# Minibinder mutations at the interface with a Moorena DNA methyltransferase

The target was a class I SAM-dependent DNA methyltransferase from an unclassified Moorena, possibly a single domain of it.

Target sequence: MSTTKIGAEDYYDKFAAKYDEVLKAPSSNVQYVNEAVKIFHGHNHHQGSVLDIACGTGILSELLQGEFDYTGIDISSKMLDYAAQRGYKTIHKPIETALAEIDSNSSDFVFCLSSLLFVEDVATAIKQMNRIACKTIIISLDETT

Starting minibinder sequence: MSKRKYTKEEIEELARELREASEDSEVDFDLDEDGDNEEILEKIAEILIAVLKEEGKKKVFIILDKEN

Here is the predicted structure of the unmutated complex.
Amino acid sequence: MSTTKIGAEDYYDKFAAKYDEVLKAPSSNVQYVNEAVKIFHGHNHHQGSVLDIACGTGILSELLQGEFDYTGIDISSKMLDYAAQRGYKTIHKPIETALAEIDSNSSDFVFCLSSLLFVEDVATAIKQMNRIACKTIIISLDETT
Amino acid sequence: MSKRKYTKEEIEELARELREASEDSEVDFDLDEDGDNEEILEKIAEILIAVLKEEGKKKVFIILDKEN
Repeated sequence: MSTTKIGAEDYYDKFAAKYDEVLKAPSSNVQYVNEAVKIFHGHNHHQGSVLDIACGTGILSELLQGEFDYTGIDISSKMLDYAAQRGYKTIHKPIETALAEIDSNSSDFVFCLSSLLFVEDVATAIKQMNRIACKTIIISLDETT
Repeated sequence: MSKRKYTKEEIEELARELREASEDSEVDFDLDEDGDNEEILEKIAEILIAVLKEEGKKKVFIILDKEN
């Protein structure tokens, strides 16, 4: 009874997984990603490298049609565990730190979806995205309140 | 080319248009693949900051293309 150490740990593991599923609720997160994907597909890109800034669980990779290699930046190691299961190379760092360390012209496409509110210096971040991206950058500003 | 100067009033007008749009907005910017994009990137950042200050009811998408 009082020594449910294993039970408590198992409970928190299950809670963490359910919390991730709630954050991935289709009605809100998938919709704005789907709109970015629709815009991107209108540019007729079918292959290349993708940098996914604040990638979360890597849902972008399930929605883009084509042959893409994904690298994701996120501060949450638990989110990146899911992204890695989807095939992402992962960078567990704050956005601004990660962008400063990524080589110039190293990604064909850069996605920055609903994540600029976490950035202190937007101008520098955009300049870093421009430095990294070979072809296209897609940025979204979504309702987050 | 991409080295166009934007006045403060032009930035505020674009930001206002983005906030007041009845639908989600999409704005495409053509970047110079070989050139200096510093000024346009600074203006894009100013637009993004202005839009971020509003609690958004709609989505705004900014697309930067280098293959023009």

Every structure and binding outcome here came from computational prediction, and none was measured.

## Helix 2, strand 1 and the C-terminal tail

Candidate 1 introduced E38R and E42A into helix 2 of the starting binder, and the predicted effect was negative. Both glutamates had formed salt bridges with target Lys127. Neither replacement kept a stable contact, and the binder docked differently. Arginine brings a like charge toward the lysine and alanine offers no charge, so lost charge pairing was a plausible cause. The starting design remained the parent, the best design so far and the basis for the next mutations.

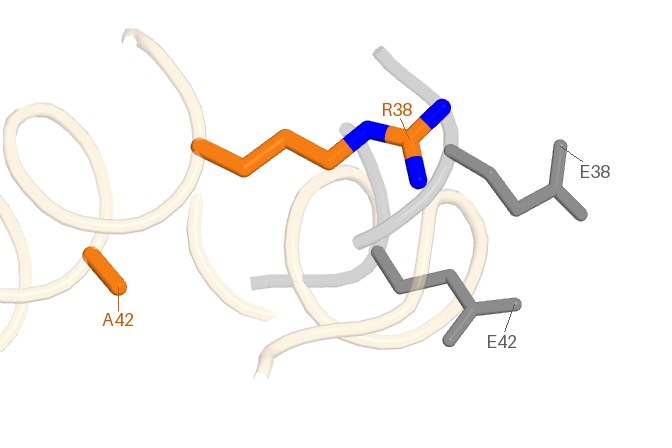
E38R and E42A, with the old binder overlaid on the new pose, old side chains in gray and new ones in orange; target residues, blue in these close-ups, are too distant to appear. The close-ups each come from a single predicted structure, whose polar contacts are dashed; a bond that most other predictions lack is treated as absent in the text.

Candidate 2 combined L31Q in strand 1 with L41V in helix 2 and was predicted to destabilize the complex severely. Binder Leu41 had rested against target Ile126, Lys127 and Asn130, whereas Leu31 only grazed that asparagine. No reliable binding arrangement emerged. The shorter valine may have underfilled the site, although a polar glutamine at 31 could also have disturbed the binder's fold.

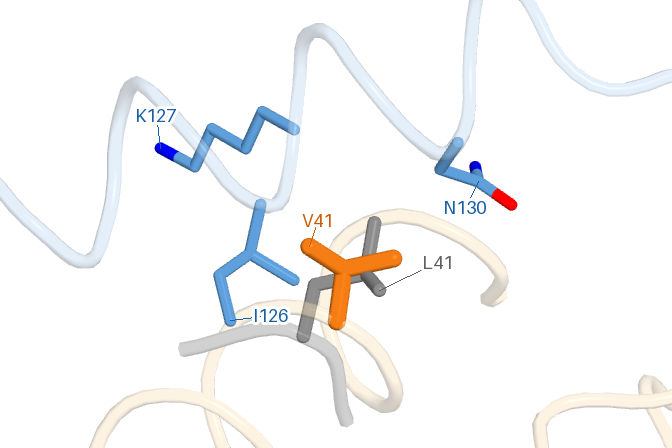
L41V with target Ile126, Lys127 and Asn130.

For candidate 3, E26L and K66N, the predicted effect was strongly negative. Binder Glu26, in strand 1, had lain against target Ile39. Lys66, in the tail, had hydrogen-bonded to target Asn130, Ala133 and Lys135 and contacted Cys134. Asparagine may be too short to span that pocket, but the variant could not be placed with confidence and the two mutations could not be separated. Candidates 2 and 3 were both discarded.

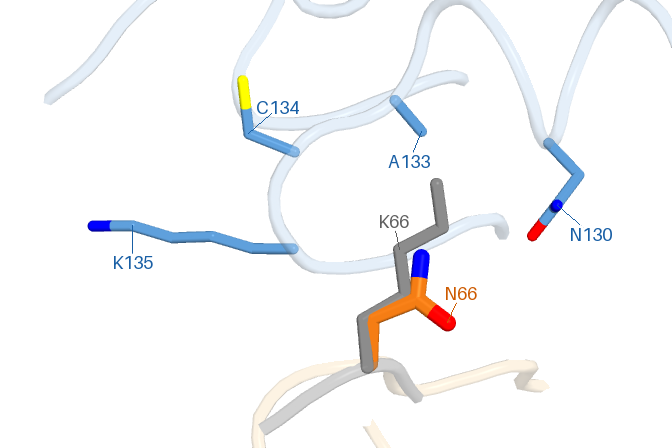
K66N with target Asn130, Ala133, Cys134 and Lys135.

## Strand 2 and the surrounding loops

Candidate 4 carried V51L in helix 2 and D65N in strand 2, which together were predicted to stabilize the complex. Binder Leu51 kept the valine's contact with target Leu141, and its longer side chain may have suited that nonpolar neighbor. Asn65 gave up the aspartate's hydrogen bond to target Thr136 and only brushed His43, Lys135 and Thr136, while binder Leu48 lost contact with target Val122. The contacts offered no clear explanation for the gain. This candidate became the parent.

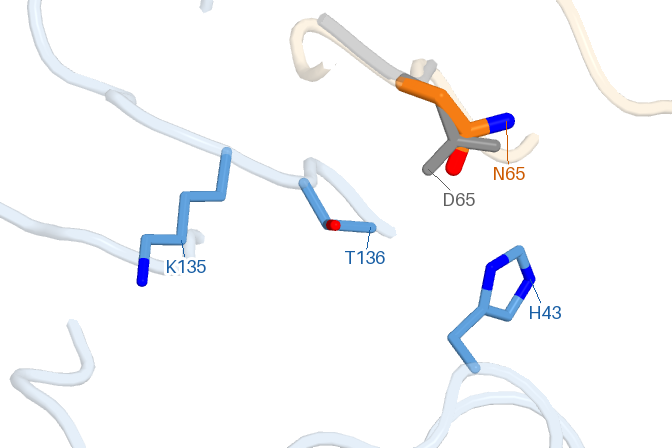
D65N with target His43, Lys135 and Thr136.

Candidate 5 added K59P and K66L, in the loops at either end of strand 2, with a positive predicted effect. Binder Pro59 still contacted target Tyr32 but lacked the lysine's contact with Asp142 and its salt bridge to Glu35. Leu66 kept the backbone bond to target Lys135 and traded the lysine's side-chain hydrogen bonds for nonpolar contact with Ile137. Elsewhere, binder Arg19 gained a hydrogen bond to the backbone of target Asp142, and binder Asn37 gained one to target Asn130. Binder Leu48 regained target Val122 and lost Leu141.

Proline may have stiffened the entry to the strand, and leucine may have improved burial at its exit, but neither was tested alone. Both were carried forward.

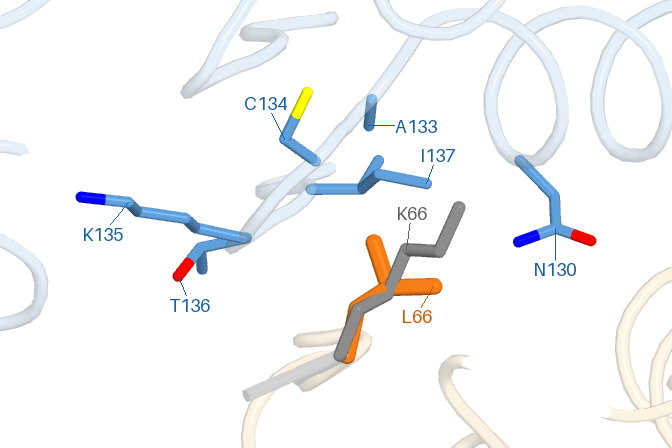
K66L with target Asn130, Ala133, Cys134, Lys135, Thr136 and Ile137.

The loop mutations E33K and G56I, in candidate 6, had an essentially neutral predicted effect. Binder Lys33 made new hydrogen bonds to target Asn105 and to the backbone of Asn130, Arg131 and Ala133. Ile56 preserved the glycine's backbone bonds to target Thr144 and added contacts with Leu141 and Glu143. However, the recently gained bonds from binder Arg19 and Asn37 disappeared, and Leu48 switched back from target Val122 to Leu141. Gains and losses may have canceled, and the parent was retained.

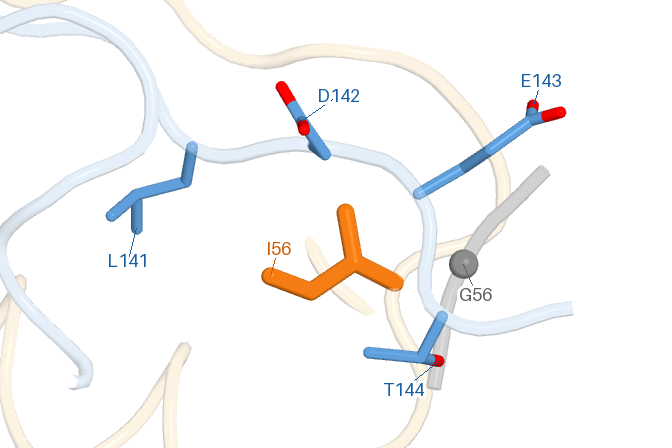
G56I with target Leu141, Asp142, Glu143 and Thr144.

Candidate 7, with P59M and I62W, was predicted to destabilize the complex greatly and was dropped. Binder Ile62 had paired through its backbone with target Ile139, one of the bonds joining strand 2 to the target's strand. Trp62 lost that bond, Met59 made only marginal contact with target Tyr32 and Leu141, and the binder slid out of position. Binder Glu26 also left target Ile39. The bulky indole probably hindered close strand pairing, though removing the proline may have contributed.

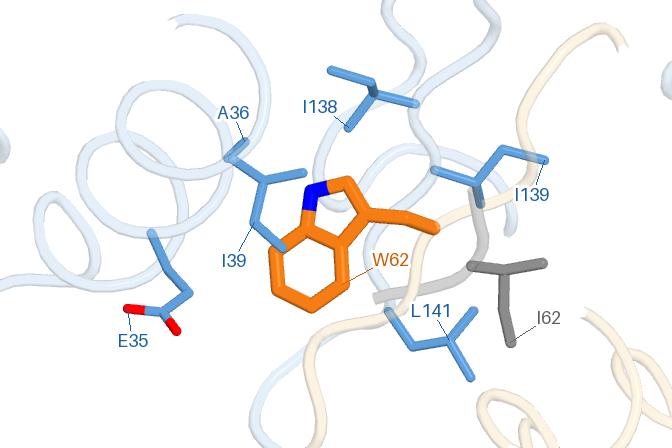
I62W with target Glu35, Ala36, Ile39, Ile138, Ile139 and Leu141.

Candidate 8 brought together N37V, E55L and F61Y, and the predicted effect was strongly negative. Binder Phe61, in strand 2, had nestled among target Tyr32, Glu35, Ala36, Ile39 and Ser140, where an added hydroxyl could be difficult to bury. Valine at 37 could not reproduce the hydrogen bond to target Asn130, while Glu55 had contributed little contact. With no dependable model of the complex, these explanations remained tentative. The parent was unchanged.

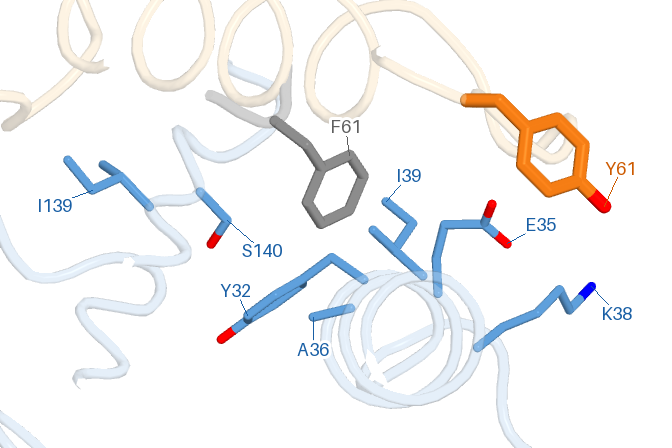
F61Y, with the variant overlaid on the earlier design's pose, near target Tyr32, Glu35, Ala36, Ile39 and Ser140.

## Helix 2 and the peripheral loops

Candidate 9 placed L52K, E54S and G56I at the end of helix 2 and in the following loop, and was predicted to stabilize the complex. Binder Lys52 kept the leucine's contacts with target Leu116 and Leu117, gave up Leu141, and hydrogen-bonded to the backbone of Leu116 and Val119. Lysine plausibly suits such a site because its hydrocarbon stem can lie along nonpolar residues while its amine reaches backbone carbonyls.

Binder Ile56 covered target Leu141, Asp142 and Glu143 and kept the backbone bonds to Thr144. Ser54 stayed peripheral, and the binder's Arg19 bond was lost. Because G56I had brought no net gain alongside E33K, it may have helped here by covering the Leu141 surface that position 52 vacated. All three mutations entered the new parent.

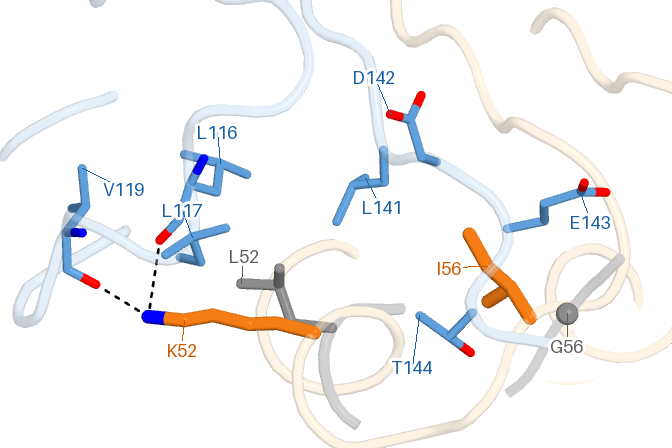
L52K and G56I with target Leu116, Leu117, Val119 and Leu141 through Thr144.

Candidate 10, E55K with the reversion L66K, left predicted stability about the same and was not adopted. Binder Lys55 only skimmed target Thr144 and Thr145. Lys66 recovered its hydrogen bonds to target Asn130 and Ala133 but lost the leucine's contact with Ile137, and binder Asn37 no longer bonded to target Asn130. Position 66 thus appeared to accept either polar or nonpolar interactions, which cautioned against crediting leucine for the gain in candidate 5.

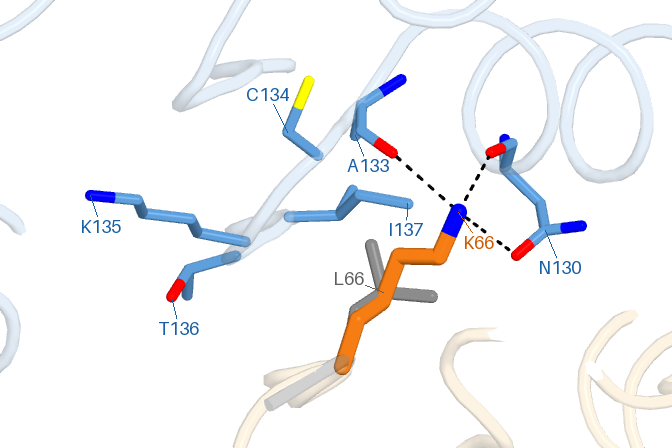
L66K with target Asn130, Ala133, Cys134, Lys135, Thr136 and Ile137.

With E42P, K52M and F61N, candidate 11 had a large negative predicted effect. The binder adopted another orientation, in which Pro42 and Met52 were disengaged from the target. Binder Asn61 moved out of the phenylalanine's pocket toward target His43 and paired its backbone with Ile137 and Ile139. Proline could have distorted helix 2 while removing a salt bridge to target Lys127, methionine lacked the lysine's amine, and asparagine was a poor match for a largely nonpolar pocket. Any of these could have mattered.

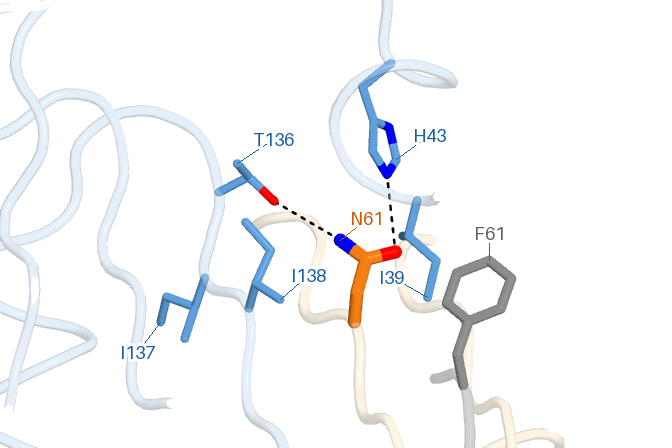
F61N, with the old binder overlaid on the new pose, beside target Ile39, His43, Thr136, Ile137 and Ile138.

Candidate 12 comprised L31P, L41D and K52R and was likewise predicted to weaken the complex sharply. In a rearranged complex, binder Asp41 had left the site formed by target Ile126, Lys127 and Asn130 and only grazed Glu143. Pro31 and Arg52 made no lasting target contacts. Burying a carboxylate in place of leucine is costly, and proline can interrupt a strand, so the result said little about arginine at 52. Neither candidate 11 nor 12 replaced the parent.

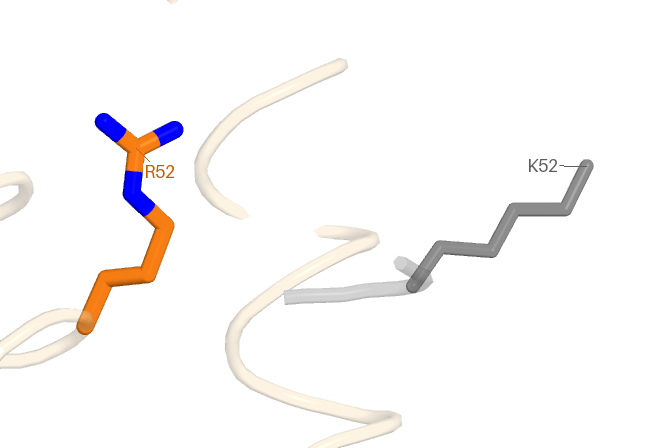
K52R, with the old binder overlaid on the new pose and no target residue near enough to be drawn.

In candidate 13, L66K and E67V produced no appreciable predicted change. Binder Lys66 again hydrogen-bonded to target Asn130 and Ala133, while Val67 lost the glutamate's contact with target Lys135. The bond from binder Asn37 and the salt bridge from Glu42 were also absent. The tail seemed tolerant of these substitutions, and the parent stayed in place.

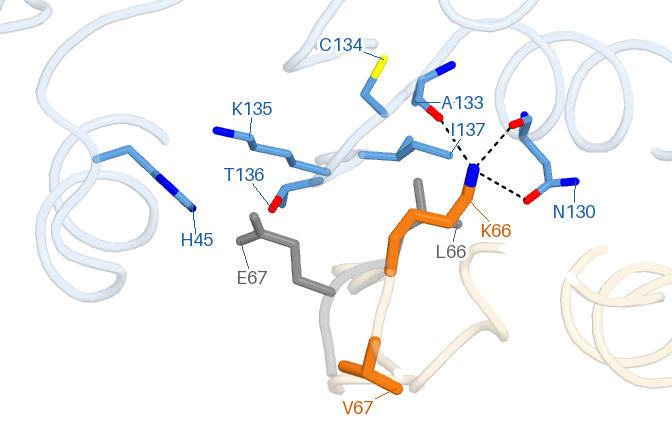
L66K and E67V with target His45, Asn130 and Ala133 through Ile137.

The predicted effect of candidate 14, E33K and E55K, was also neutral, and it was not taken forward. Binder Lys33 bonded to target Asn105 and the backbone of Asn130, Arg131 and Ala133, while Lys55 lightly contacted Thr145. As in candidate 6, the bond between binder Asn37 and target Asn130 vanished. Lysines at 33 or 66 may have displaced an existing interaction at this site, leaving no net benefit.

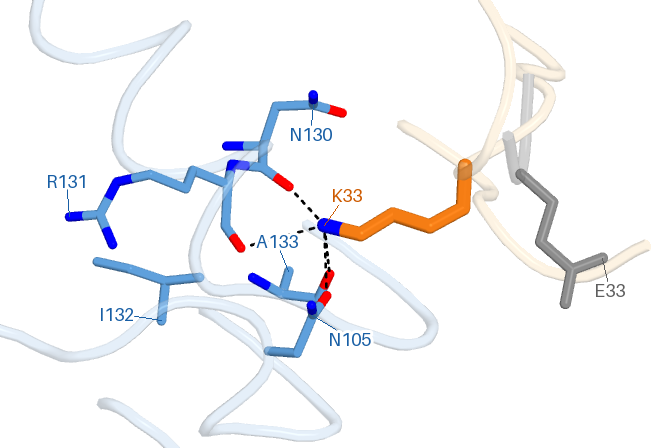
E33K with target Asn105, Asn130, Arg131, Ile132 and Ala133.

Candidate 15 paired D24S with A45L, and its predicted effect was strongly negative. Binder Asp24, in a loop, had sat near the like-charged target Glu35, so serine might have relieved some repulsion. Ala45, in helix 2, had fitted closely against target Val122 and Ala123. The binder docked in another way, with neither new residue engaged. Leucine was probably too large for that close approach, although it was not tested separately. The mutations were discarded.

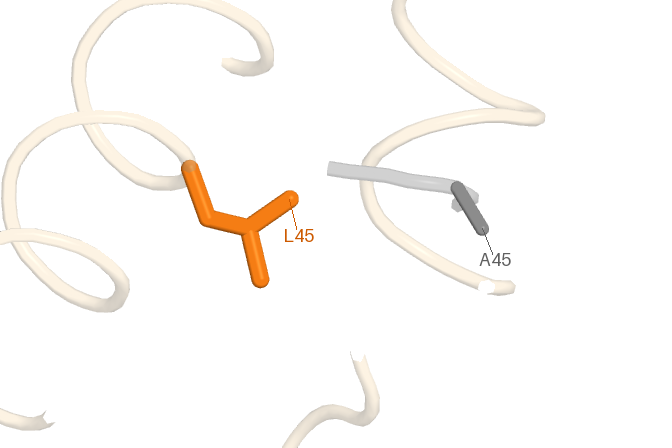
A45L, with the old binder overlaid on the new pose; no target residue lies within drawing distance.

S25G, E33K and L66K, combined in candidate 16, were predicted to destabilize the complex. Binder Lys66 formed its usual hydrogen bonds, but Lys33 did not engage the target, and position 25 lay outside the interface both before and after. Binder Asn37, Lys52 and Ile56 lost interactions with target Asn130, Leu117 and Asp142, respectively. Each lysine had been tolerated in other candidates, so the loss may have come from combining them or from glycine loosening strand 1. The parent was kept.

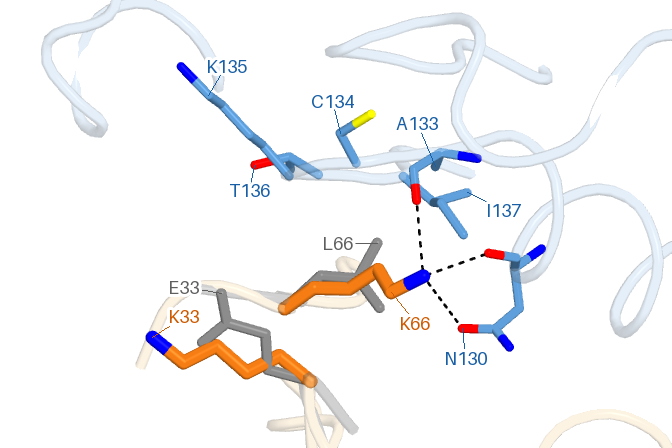
L66K and E33K with target Asn130 and Ala133 through Ile137.

## The strand-pairing edge

Candidate 17 introduced I63W in strand 2 and E67I in the tail, with a large negative predicted effect. Binder Ile63 had fitted against target Ile39 and Ile138. Trp63 instead contacted target Glu35 and Ile39 and paired its backbone with Ile139 and Leu141, the former partners of binder positions 62 and 60. Ile67 lost contact with target Lys135. The strands had changed register, plausibly because the original site could not hold tryptophan.

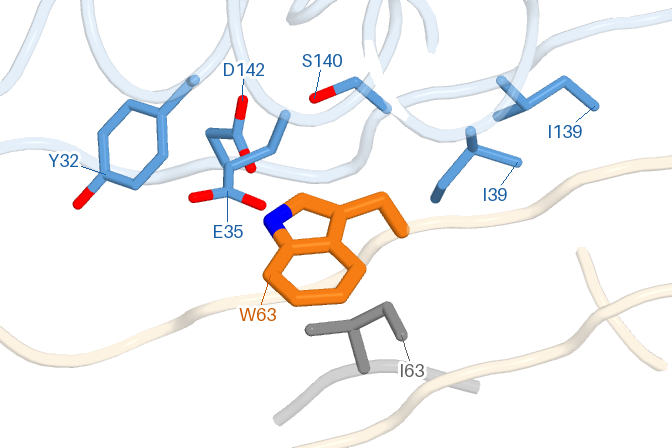
I63W, with the old binder overlaid on the new pose, near target Tyr32, Glu35, Ile39, Ile139, Ser140 and Asp142.

Candidate 18, V60L and L64W, was predicted to destabilize the complex substantially. In the parent, binder Val60 paired with the backbone of target Leu141, and Leu64 both paired with and lay against target Ile137. Both backbone pairings were lost. Leu60 now contacted target Ile137 and Trp64 contacted Leu141, suggesting that the strand had turned end for end. Extra bulk at either position may have prevented the original fit.

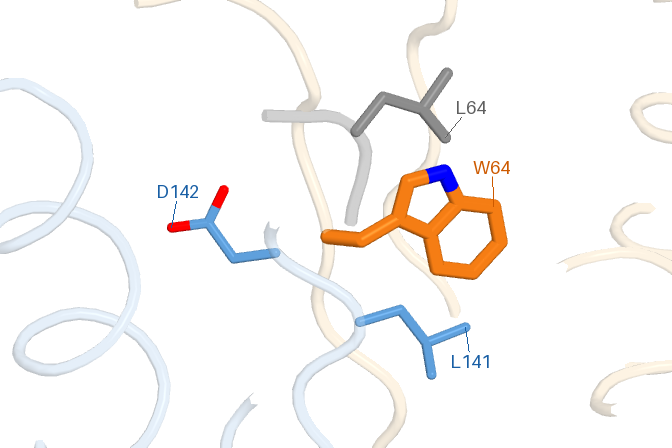
L64W, with the old binder overlaid on the new pose, beside target Leu141 and Asp142.

For candidate 19, K58Y and L64E, the predicted effect was strongly negative. Binder Lys58, in the loop before strand 2, had only brushed target Glu143. In the altered complex, Tyr58 lay loosely near target Lys135, Thr136 and Ile137, while Glu64 had moved toward Tyr32, Glu35 and Leu141. A charged side chain was probably unsuited to the nonpolar site at target Ile137, though the tyrosine could have contributed. None of candidates 17 to 19 was adopted.

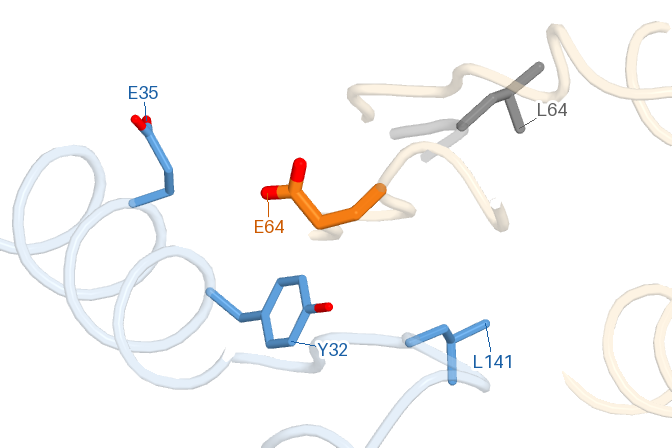
L64E, with the old binder overlaid on the new pose, near target Tyr32, Glu35 and Leu141.

## The resulting complex

Candidate 9 was the best design overall, carrying V51L, L52K, E54S, G56I, K59P, D65N and K66L. Its interface was modeled with confidence, and it was predicted to form a far more stable complex than the starting design.

Final minibinder sequence: MSKRKYTKEEIEELARELREASEDSEVDFDLDEDGDNEEILEKIAEILIALKKSEIKKPVFIILNLEN

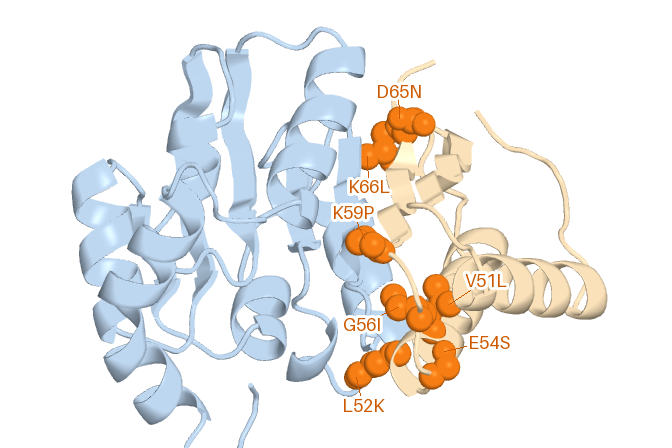
The whole final complex, with the target in pale blue, the binder in pale orange and side chains that differ from the start as orange spheres.

## What the target wants from a binder

The predictions favored a binder strand paired in register with the target's, with binder Val60, Ile62 and Leu64 bonded through their backbones to target Leu141, Ile139 and Ile137. They favored medium-sized aliphatic side chains at those positions and at 63, and phenylalanine at 61 against the target helix bearing Tyr32, Ala36 and Ile39.

Along helix 2, the favored pattern was glutamate at 38 and 42 facing target Lys127, leucine at 41 against target Ile126, and a small alanine at 45 against target Val122 and Ala123. Binder Leu48, Ile49 and Leu51 extended this nonpolar face over target Leu116, Val122, Ile139 and Leu141. Beyond it, the best model used binder Lys52 to reach the backbone of target Leu116 and Val119, Ile56 to cover target Leu141, and Pro59 at the entry to the strand. Position 66 accepted leucine or lysine, and extra hydrogen bonds near target Asn130 brought no predicted advantage.

The predictions disfavored tryptophan at binder positions 62 to 64, polar groups at 61, acidic residues at 41 or 64, a shorter side chain at 41, bulk at 45, removal of both glutamates facing target Lys127, and proline or glycine within helix 2 or strand 1. Because every candidate carried more than one mutation, these single-position preferences remained inferences.